# Designing a minibinder for a PTS family porter

The target is the PTS family porter, enzyme I, from Actinomycetes, or possibly one domain of it.

Target sequence: MVVRAPFAARVLPLSGVPDPVFASGVVGPGLALEPSSQARCLTVHSPINGVVTKLKPHAAIVTSTGGASILVHLGIDTVNLRGKGFAALVDEGEIVAAGDPLIHWDLMPARAARLCVYVPLIVISGHETALLHGPDDLPARCTVLDPLFEVAALQ

Starting binder sequence: DDEEFREFFRFIKDDVLKFADDIFFDDDDSERFKELYIRRLENRAKNDPEFRKLYREYLKRRR

Folding the sequences together gives this model.
């Protein structure tokens, strides 16, 4: 299964996220995305085909028919904004295709609060998950729908 | 040194539990993910050389 870019960004390893929850890898494997420093707002698009199984103002989980779940987490500590700057464009339980809009994000509340706007893009798993691409194969930048990594089907 | 590390571990553990509550706010998923994530955190703290990098970043933030 190919996980695609939810918006235009610089691509970074999870170890570069200033939050041990994500940087430790205990939530799952993946990468982080940095929006342009000039961006005021952006639309967050679904990284895969699936069902929106969790939807928070600042985060979404999309689950494929194969059972792999992808977390898109908008910023660090952004739960503390209590929804400011975020507008859901879908409902929890909705079926989406890769590239469908999920959340409109006005980054200015996060920037005004001096919060990190990096976006972890993580495979949520109760099982071992392998990324098919190594860290050295990741692009430096991406735009919406660009392939970022593959999730291996594990039995 | 040991006391600082225990404080660091407690800090991450609390953040992991808060993350799980924030994202998985329902009974079926939240407790299962909390148990999984804490087990992974404990294993990494014992066995992963990269875990020291997280400790160093934590020290930087504690100014």
């Amino acid at each position: 299964m190919v996980v695609r870019a939810p918006f235009a960004a610089r691509v970074l390893p999870l170890s570069g996220v200033p939050d041990p929850v994500f940087a430790s890898g205990v939530v799952g494997p993946g990468l982080a995305l940095e929006p342009s420093s000039q961006a005021r707002c952006l639309t967050v698009h679904s990284p895969i085909n699936g069902v929106v199984t969790k939807l928070k103002p600042h985060a979404a989980i999309v689950t494929s028919t194969g059972g792999a779940s992808i977390l898109v987490h908008l910023g660090i500590d952004t739960v503390n904004l209590r929804g400011k700057g975020f507008a859901a464009l879908v409902d929890e339980g909705e079926i989406v295709a890769a590239g469908d809009p999920l959340i409109h994000w006005d980054l200015m509340p996060a920037r005004a609060a001096r919060l990190c706007v990096y976006v972890p893009l993580i495979v949520i798993s109760g099982h071992e998950t392998a990324l098919l691409h190594g860290p050295d194969d990741l692009p430096a930048r991406c735009t919406v729908l660009d392939p970022l990594f593959e999730v291996a089907a594990l039995q | 040194d040991d006391e600082e590390f225990r404080e660091f571990f407690r800090f991450i553990k609390d953040d992991v539990l808060k993350f799980a509550d924030d994202i998985f706010f329902d009974d079926d998923d939240s407790e299962r993910f909390k148990e999984l994530y804490i087990r992974r955190l404990e294993n990494r703290a014992k066995n992963d050389p990269e875990f020291r990098k997280l400790y160093r970043e934590y020290l930087k933030r504690r100014r």

Every structure and outcome below is a computed prediction, not an assay measurement.

## F19L and L54Q

Predicted engagement of the target by the F19L/L54Q variant waned. In binder helix 1, F19 had rested against target V21, F22, V27 and L71, but leucine reached only V21 and F22. In helix 3, L54 had covered target P20, A23 and S24, where polar glutamine found no lasting contact. The binder also shifted. Reduced nonpolar contact was a plausible cause, and the starting sequence remained the working design.

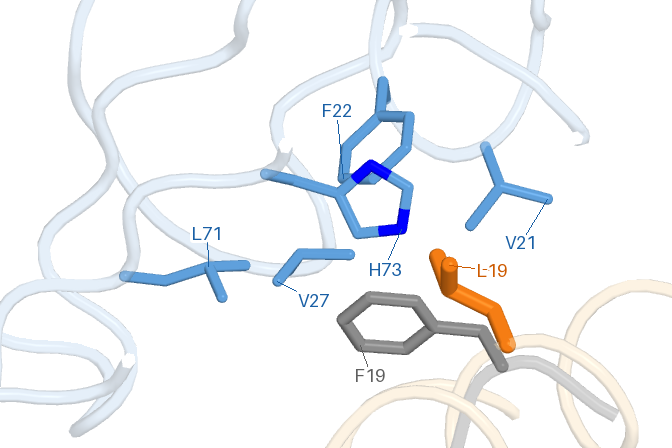
F19L near target V21, F22, V27 and L71, with the old side chain gray, the new one orange and target residues blue. Each close-up shows one of several predicted models, with close polar atoms joined by dashes; the description keeps to bonds found in a majority of the models.

## F19W, I23F and F24A

Against the working design, this variant was predicted to bind far more weakly, and no reliable complex emerged. F24 had lain on target I61 and I124, which alanine would struggle to reach, while the other mutations added bulk to helix 1. Either lost packing or crowding could have contributed.

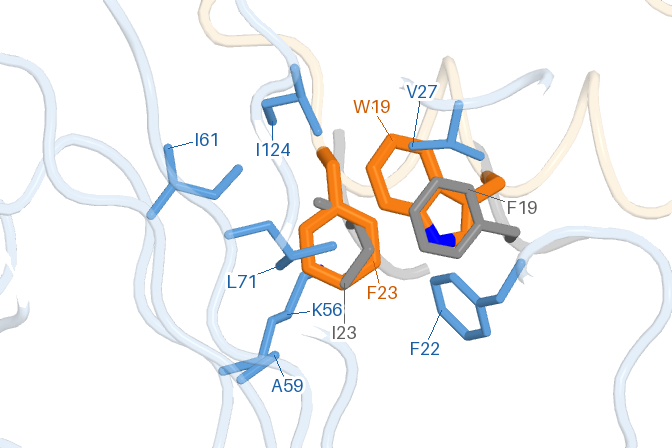
F19W and I23F near target F22, V27, I61 and L71.

## D15N, D22N and L54I

The predicted consequence of D15N, D22N and L54I was preserved binding. Isoleucine kept leucine's contacts with target P20, A23 and S24, as might be expected of a similar hydrocarbon side chain. Binder residue 15 still only grazed target V21, and residue 22 loosened its contact with target V79. The mutations were not retained.

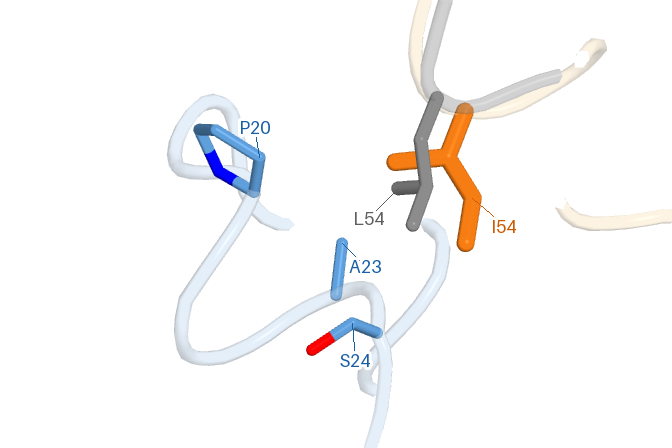
L54I beside target P20, A23 and S24.

## D29K, Y37N and L54P

Modelled engagement fell sharply with D29K, Y37N and L54P, leaving the binder without a credible placement. Y37, in helix 2, had covered target V26 and V27, a nonpolar surface ill suited to asparagine. Proline may also have distorted helix 3. Binder D29 had made no stable contact.

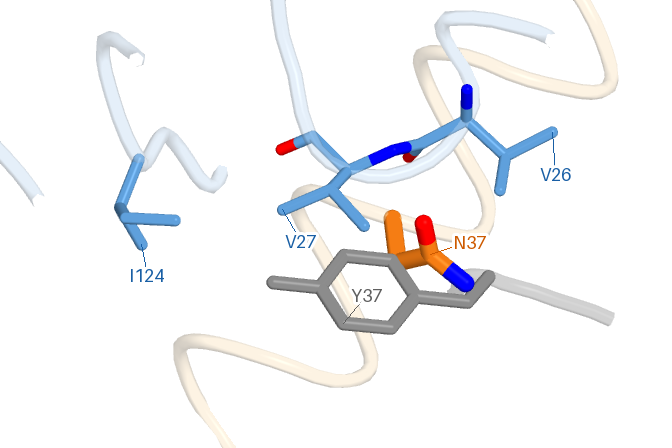
Y37N near target V26, V27 and I124, with the variant overlaid on the earlier design's pose.

## D29E, R40N and R61S

Compared with the working design, this variant had much weaker predicted binding and no trustworthy pose. In helix 2, R40 had touched target V26 and hydrogen-bonded to its backbone; in helix 3, R61 had touched target P18. Both side chains were shortened, but the earlier contacts did not explain so large a decline.

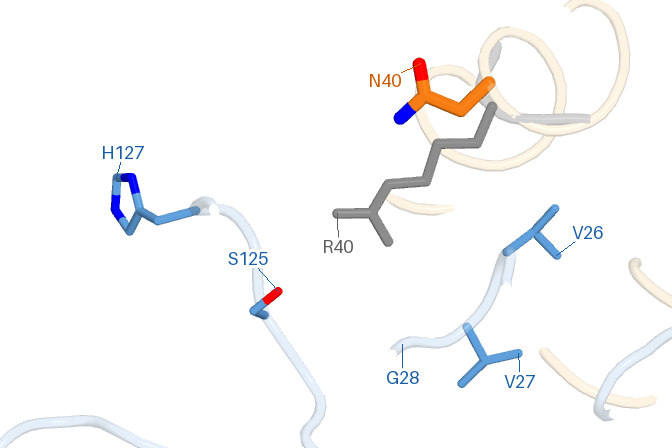
R40N near target V26, V27 and S125, superimposed on the earlier design's pose.

## D15F, F19Y and Y37F

D15F, F19Y and Y37F together greatly weakened predicted binding, and the complex was uncertain. Tyrosine at binder position 19 would have brought a hydroxyl toward nonpolar target V21, F22, V27 and L71, where burying it could be costly. That effect could not be separated from the new ring at 15 or the hydroxyl removed at 37.

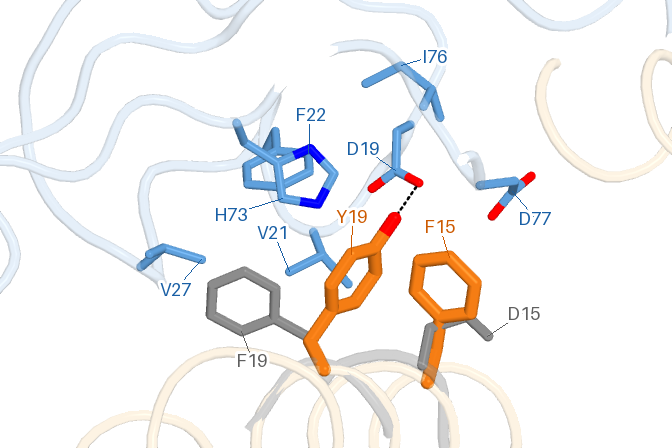
F19Y and D15F near target V21, F22, V27 and H73.

## L36F, L54E and R61M

Predicted engagement by the L36F/L54E/R61M variant dropped steeply, with no dependable binding arrangement. Glutamate put a charge where leucine had covered target P20, A23 and S24, probably a poor match. The effects of enlarging binder L36, which had only brushed target S125 and G126, and of replacing R61 were unresolved.

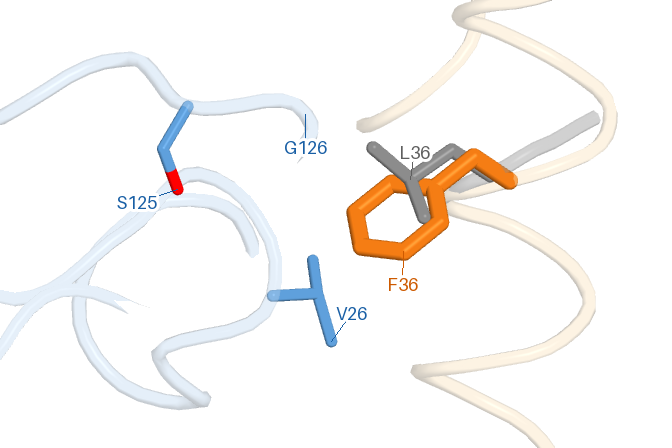
L36F near target V26, S125 and G126, placed on the earlier design's pose.

## V16A and I23R

Set against the working design, the V16A/I23R variant was predicted to bind more weakly. In helix 1, arginine replaced a lightly engaged isoleucine, meeting target H73 and forming a salt bridge with target D77. However, alanine gave up valine's contact with target V21, the binder shifted, and its F19 left target V27 and L71. The new charge pair apparently did not repay the disturbed packing.

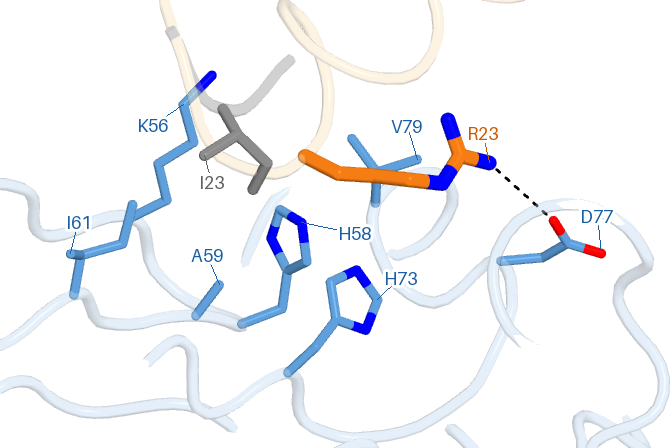
I23R near target H73, D77 and V79.

## I12M, D15K and Y37F

The computed consequence of I12M, D15K and Y37F was strengthened binding. Methionine maintained the helix 1 contact with target P20. Where aspartate had merely grazed target V21, lysine lay against both P20 and V21, probably using the hydrocarbon part of its long side chain. Binder F37 kept target V27 but not V26, and R40 added a hydrogen bond to the target V27 backbone. No mutation could be credited alone, and all three entered the working design.

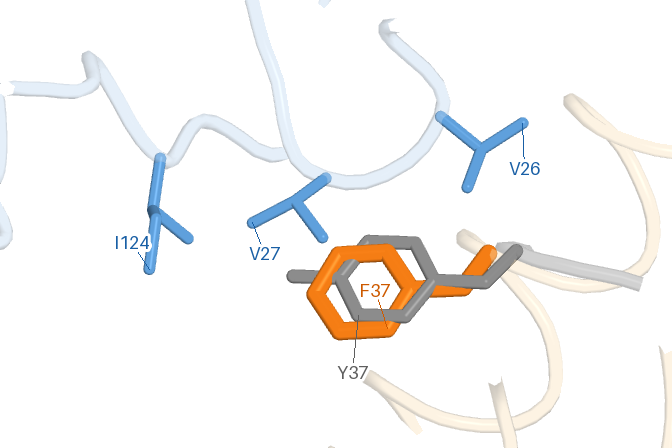
Y37F beside target V26, V27 and I124.

## F19L, F24A and D27E

Predicted engagement waned greatly with F19L, F24A and D27E. Leucine kept target F22 and V27 but lost V21 and L71, while alanine left target I61 and I124 uncovered. Binder loop residue D27 had formed a salt bridge with target K54; glutamate did not, suggesting that geometry mattered as well as charge.

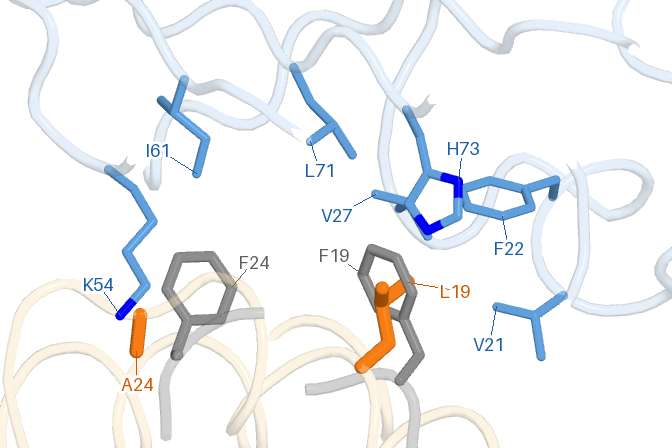
F19L and F24A near target F22, V27, K54 and I61.

## I23L and R40N

The I23L/R40N variant and the working design were predicted to bind about equally. Leucine settled against target L71, although binder F19 lost that contact. Asparagine kept arginine's packing and backbone hydrogen bond at target V26, but surrendered the bonds to target V27, S125 and H127 and the salt bridge with E128. Either gains offset losses or those extra polar contacts mattered little. Neither mutation was adopted here.

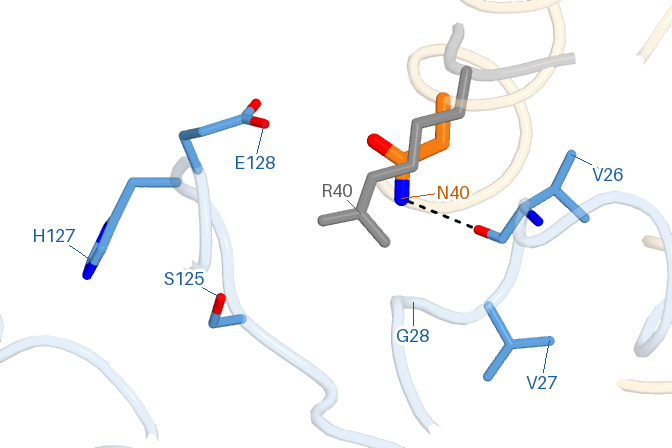
R40N near target V26, V27, S125, H127 and E128.

## K18Y, I23Q and L54M

The expected consequence of K18Y, I23Q and L54M was much weaker binding. Binder residues 18 and 23 remained only lightly engaged. Methionine touched target P20 and S24 in place of A23 and S24, and binder K15 lost target P20. These modest contact changes did not account for the size of the decline.

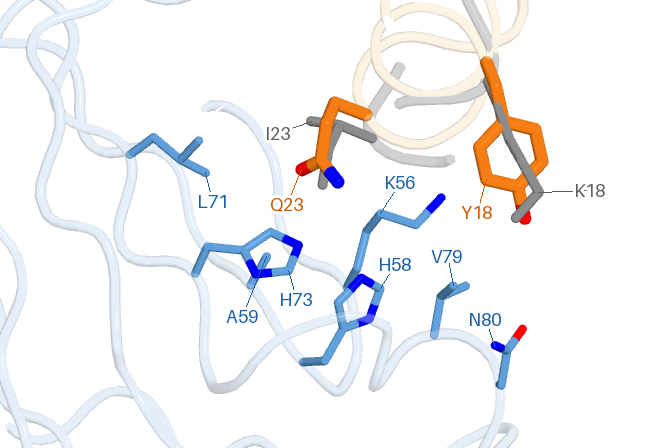
I23Q and K18Y near target L71, H73, V79 and N80.

## A20V, D29E and R44L

Modelled engagement intensified with A20V, D29E and R44L. In helix 2, leucine traded arginine's hydrogen bond to the target S24 backbone for packing on target S24 and V26. Binder F19 and F37 both reached target I124, though F19 lost target V21. Added nonpolar contact was a plausible explanation, but positions 20 and 29, which lacked stable target contacts, could have acted indirectly. This variant became the working design.

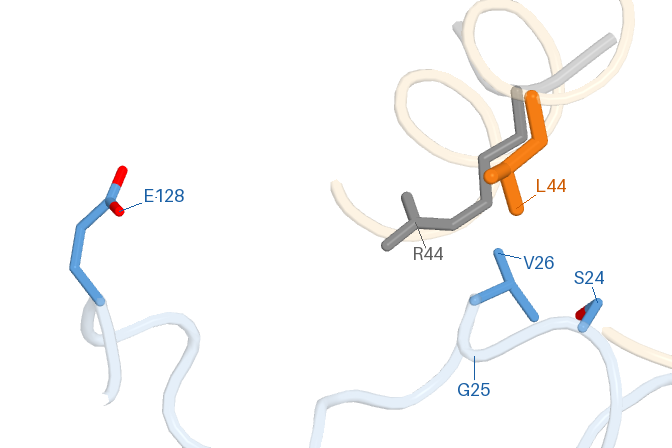
R44L near target S24, G25 and V26.

## I23V, D27Q and L54M

Relative to the working design, this variant was predicted to bind less tightly. Valine only skimmed the target, neutral glutamine lost the salt bridge to target K54, and methionine missed target A23. Binder F19 and F37 also left target I124. New contacts, including binder F24 with target K54, apparently did not compensate.

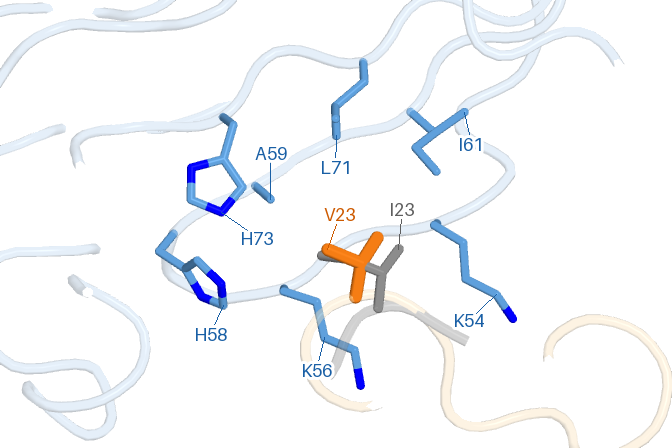
I23V near target K54, K56, I61 and L71.

## F19L and L54V

F19L and L54V left predicted binding essentially unchanged. Leucine retained target F22 but lost V27, L71 and I124, while valine kept target P20 and S24. Meanwhile, binder M12 reached target V21, binder I23 reached target L71, and binder K15 formed a salt bridge with target D19. These gains may have compensated, so the ring at 19 was dispensable in this setting. The working design stayed as it was.

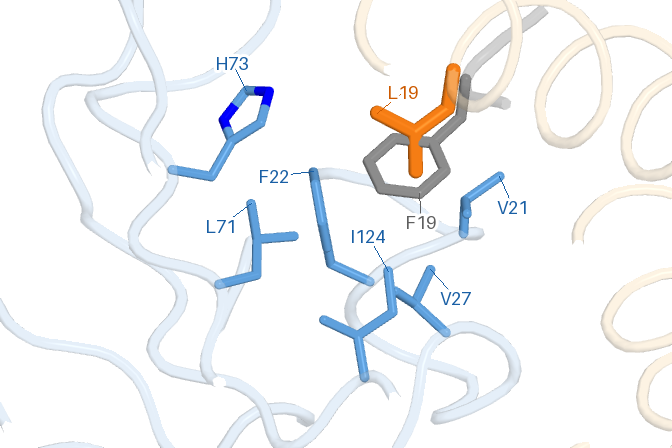
F19L near target F22, V27, L71 and I124.

## I23L and N43R

Predicted engagement by the I23L/N43R variant increased. Leucine again turned a glancing contact into packing on target L71. In helix 2, arginine replaced an unengaged asparagine and formed a salt bridge with target E128. I23L had brought no net gain alongside R40N, so the benefit may have come from R43 or from the combination. Both mutations were carried forward.

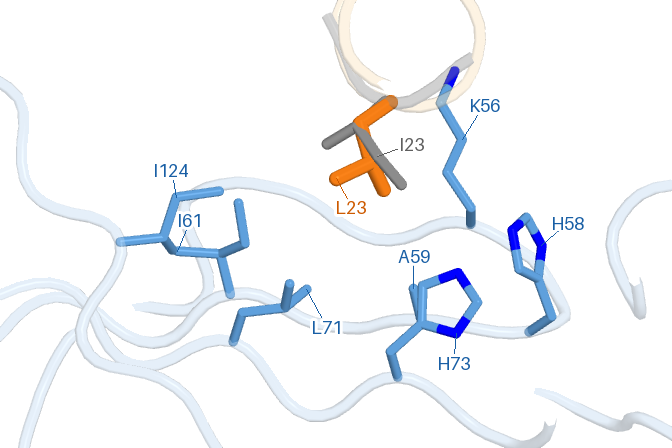
I23L near target I61, L71 and H73.

## L41V and L54T

Beside the working design, the L41V/L54T variant had far weaker predicted binding. Valine still touched target V26 from helix 2, but the smaller, more polar threonine kept only target P20, losing A23 and S24. Binder V16 also left target V21, and R40 lost its bond to the target V27 backbone. Shortening both leucines may have loosened the wider interface.

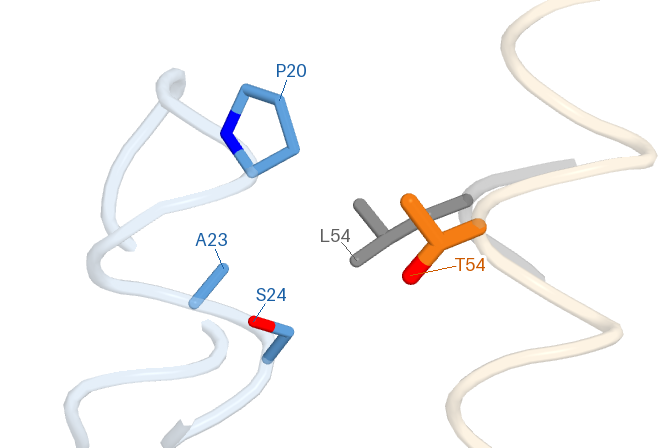
L54T beside target P20, A23 and S24.

## F33Y, R40N and R61S

The modelled consequence of F33Y, R40N and R61S was little change in binding. In helix 2, tyrosine kept target I124 but lost S125 and G126. Asparagine gave up the salt bridge to target E128 and hydrogen-bonded to the backbone of target V26 and S125 instead of V26 and V27. Position 61 was unengaged before and after. Contact with target V26 again survived R40N, perhaps explaining its tolerance here. None of these mutations was kept.

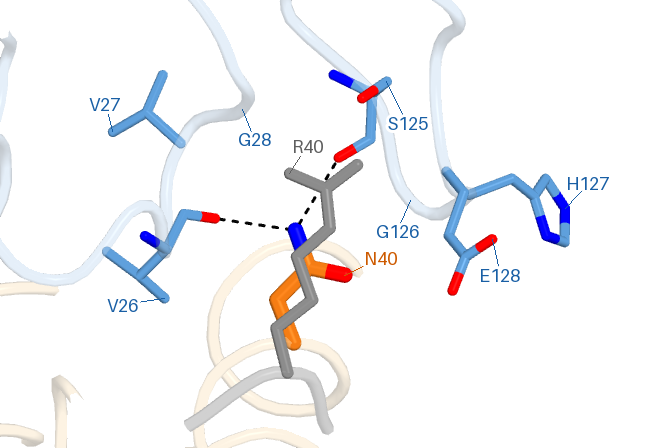
R40N near target V26, V27, S125 and E128.

## F25G, E50Q and R61S

Predicted engagement strengthened with F25G, E50Q and R61S. In helix 3, glutamate had only brushed target S15 and A23, whereas glutamine hydrogen-bonded to the A23 backbone. Its amide can donate a hydrogen bond, which a carboxylate cannot. Glycine removed a slight contact between the binder loop and target K56, and residue 61 remained unengaged. The new bond may have helped, although it was not tested alone. All three mutations were retained.

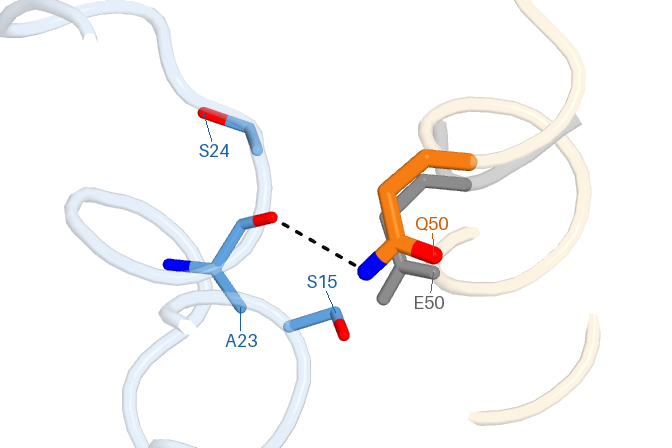
E50Q near target S15, A23 and S24.

## What the predictions favor

The best design carried I12M, D15K, A20V, I23L, F25G, D29E, Y37F, N43R, R44L, E50Q and R61S. It had a confidently modelled interface and far better predicted binding than the start.

Final binder sequence: DDEEFREFFRFMKDKVLKFVDDLFGDDDESERFKELFIRRLERLAKNDPQFRKLYREYLKSRR

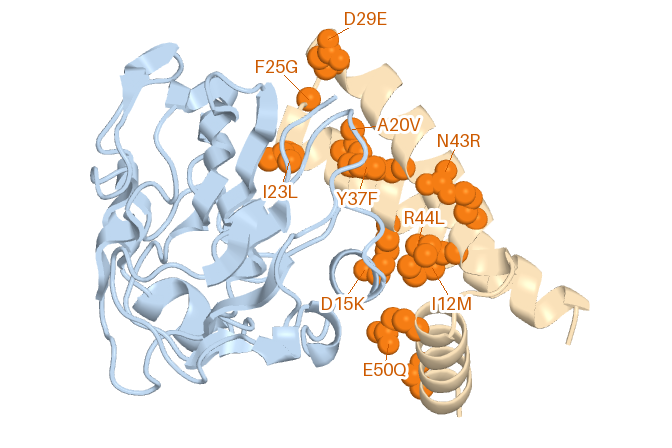
The final complex, with the target pale blue, the binder pale orange and side chains differing from the start as orange spheres.

The predictions favored broad nonpolar coverage. Binder M12, K15 and V16 covered target P20 and V21, and F19 met target V21, F22 and V27. Binder L23 met target L71, F24 covered target I61 and I124, and F37, L41 and L44 covered target V26, V27 and I124 between them. Position 54 suited a branched hydrocarbon against target P20, A23 and S24: leucine, with isoleucine or valine tolerated.

Favored polar contacts included binder D27 with target K54, Q50 with the target A23 backbone, and residue 40 with the target V26 backbone, where asparagine could sometimes replace arginine. Binder R43 paired with target E128 when introduced, though that bridge was not among the final model's main contacts.

The predictions disfavored variants with polar residues, proline or methionine at binder position 54, alanine at 16 or 24, tryptophan or tyrosine at 19, asparagine at 37, or a replacement for D27. Because every variant combined mutations, these were patterns across combinations rather than isolated effects.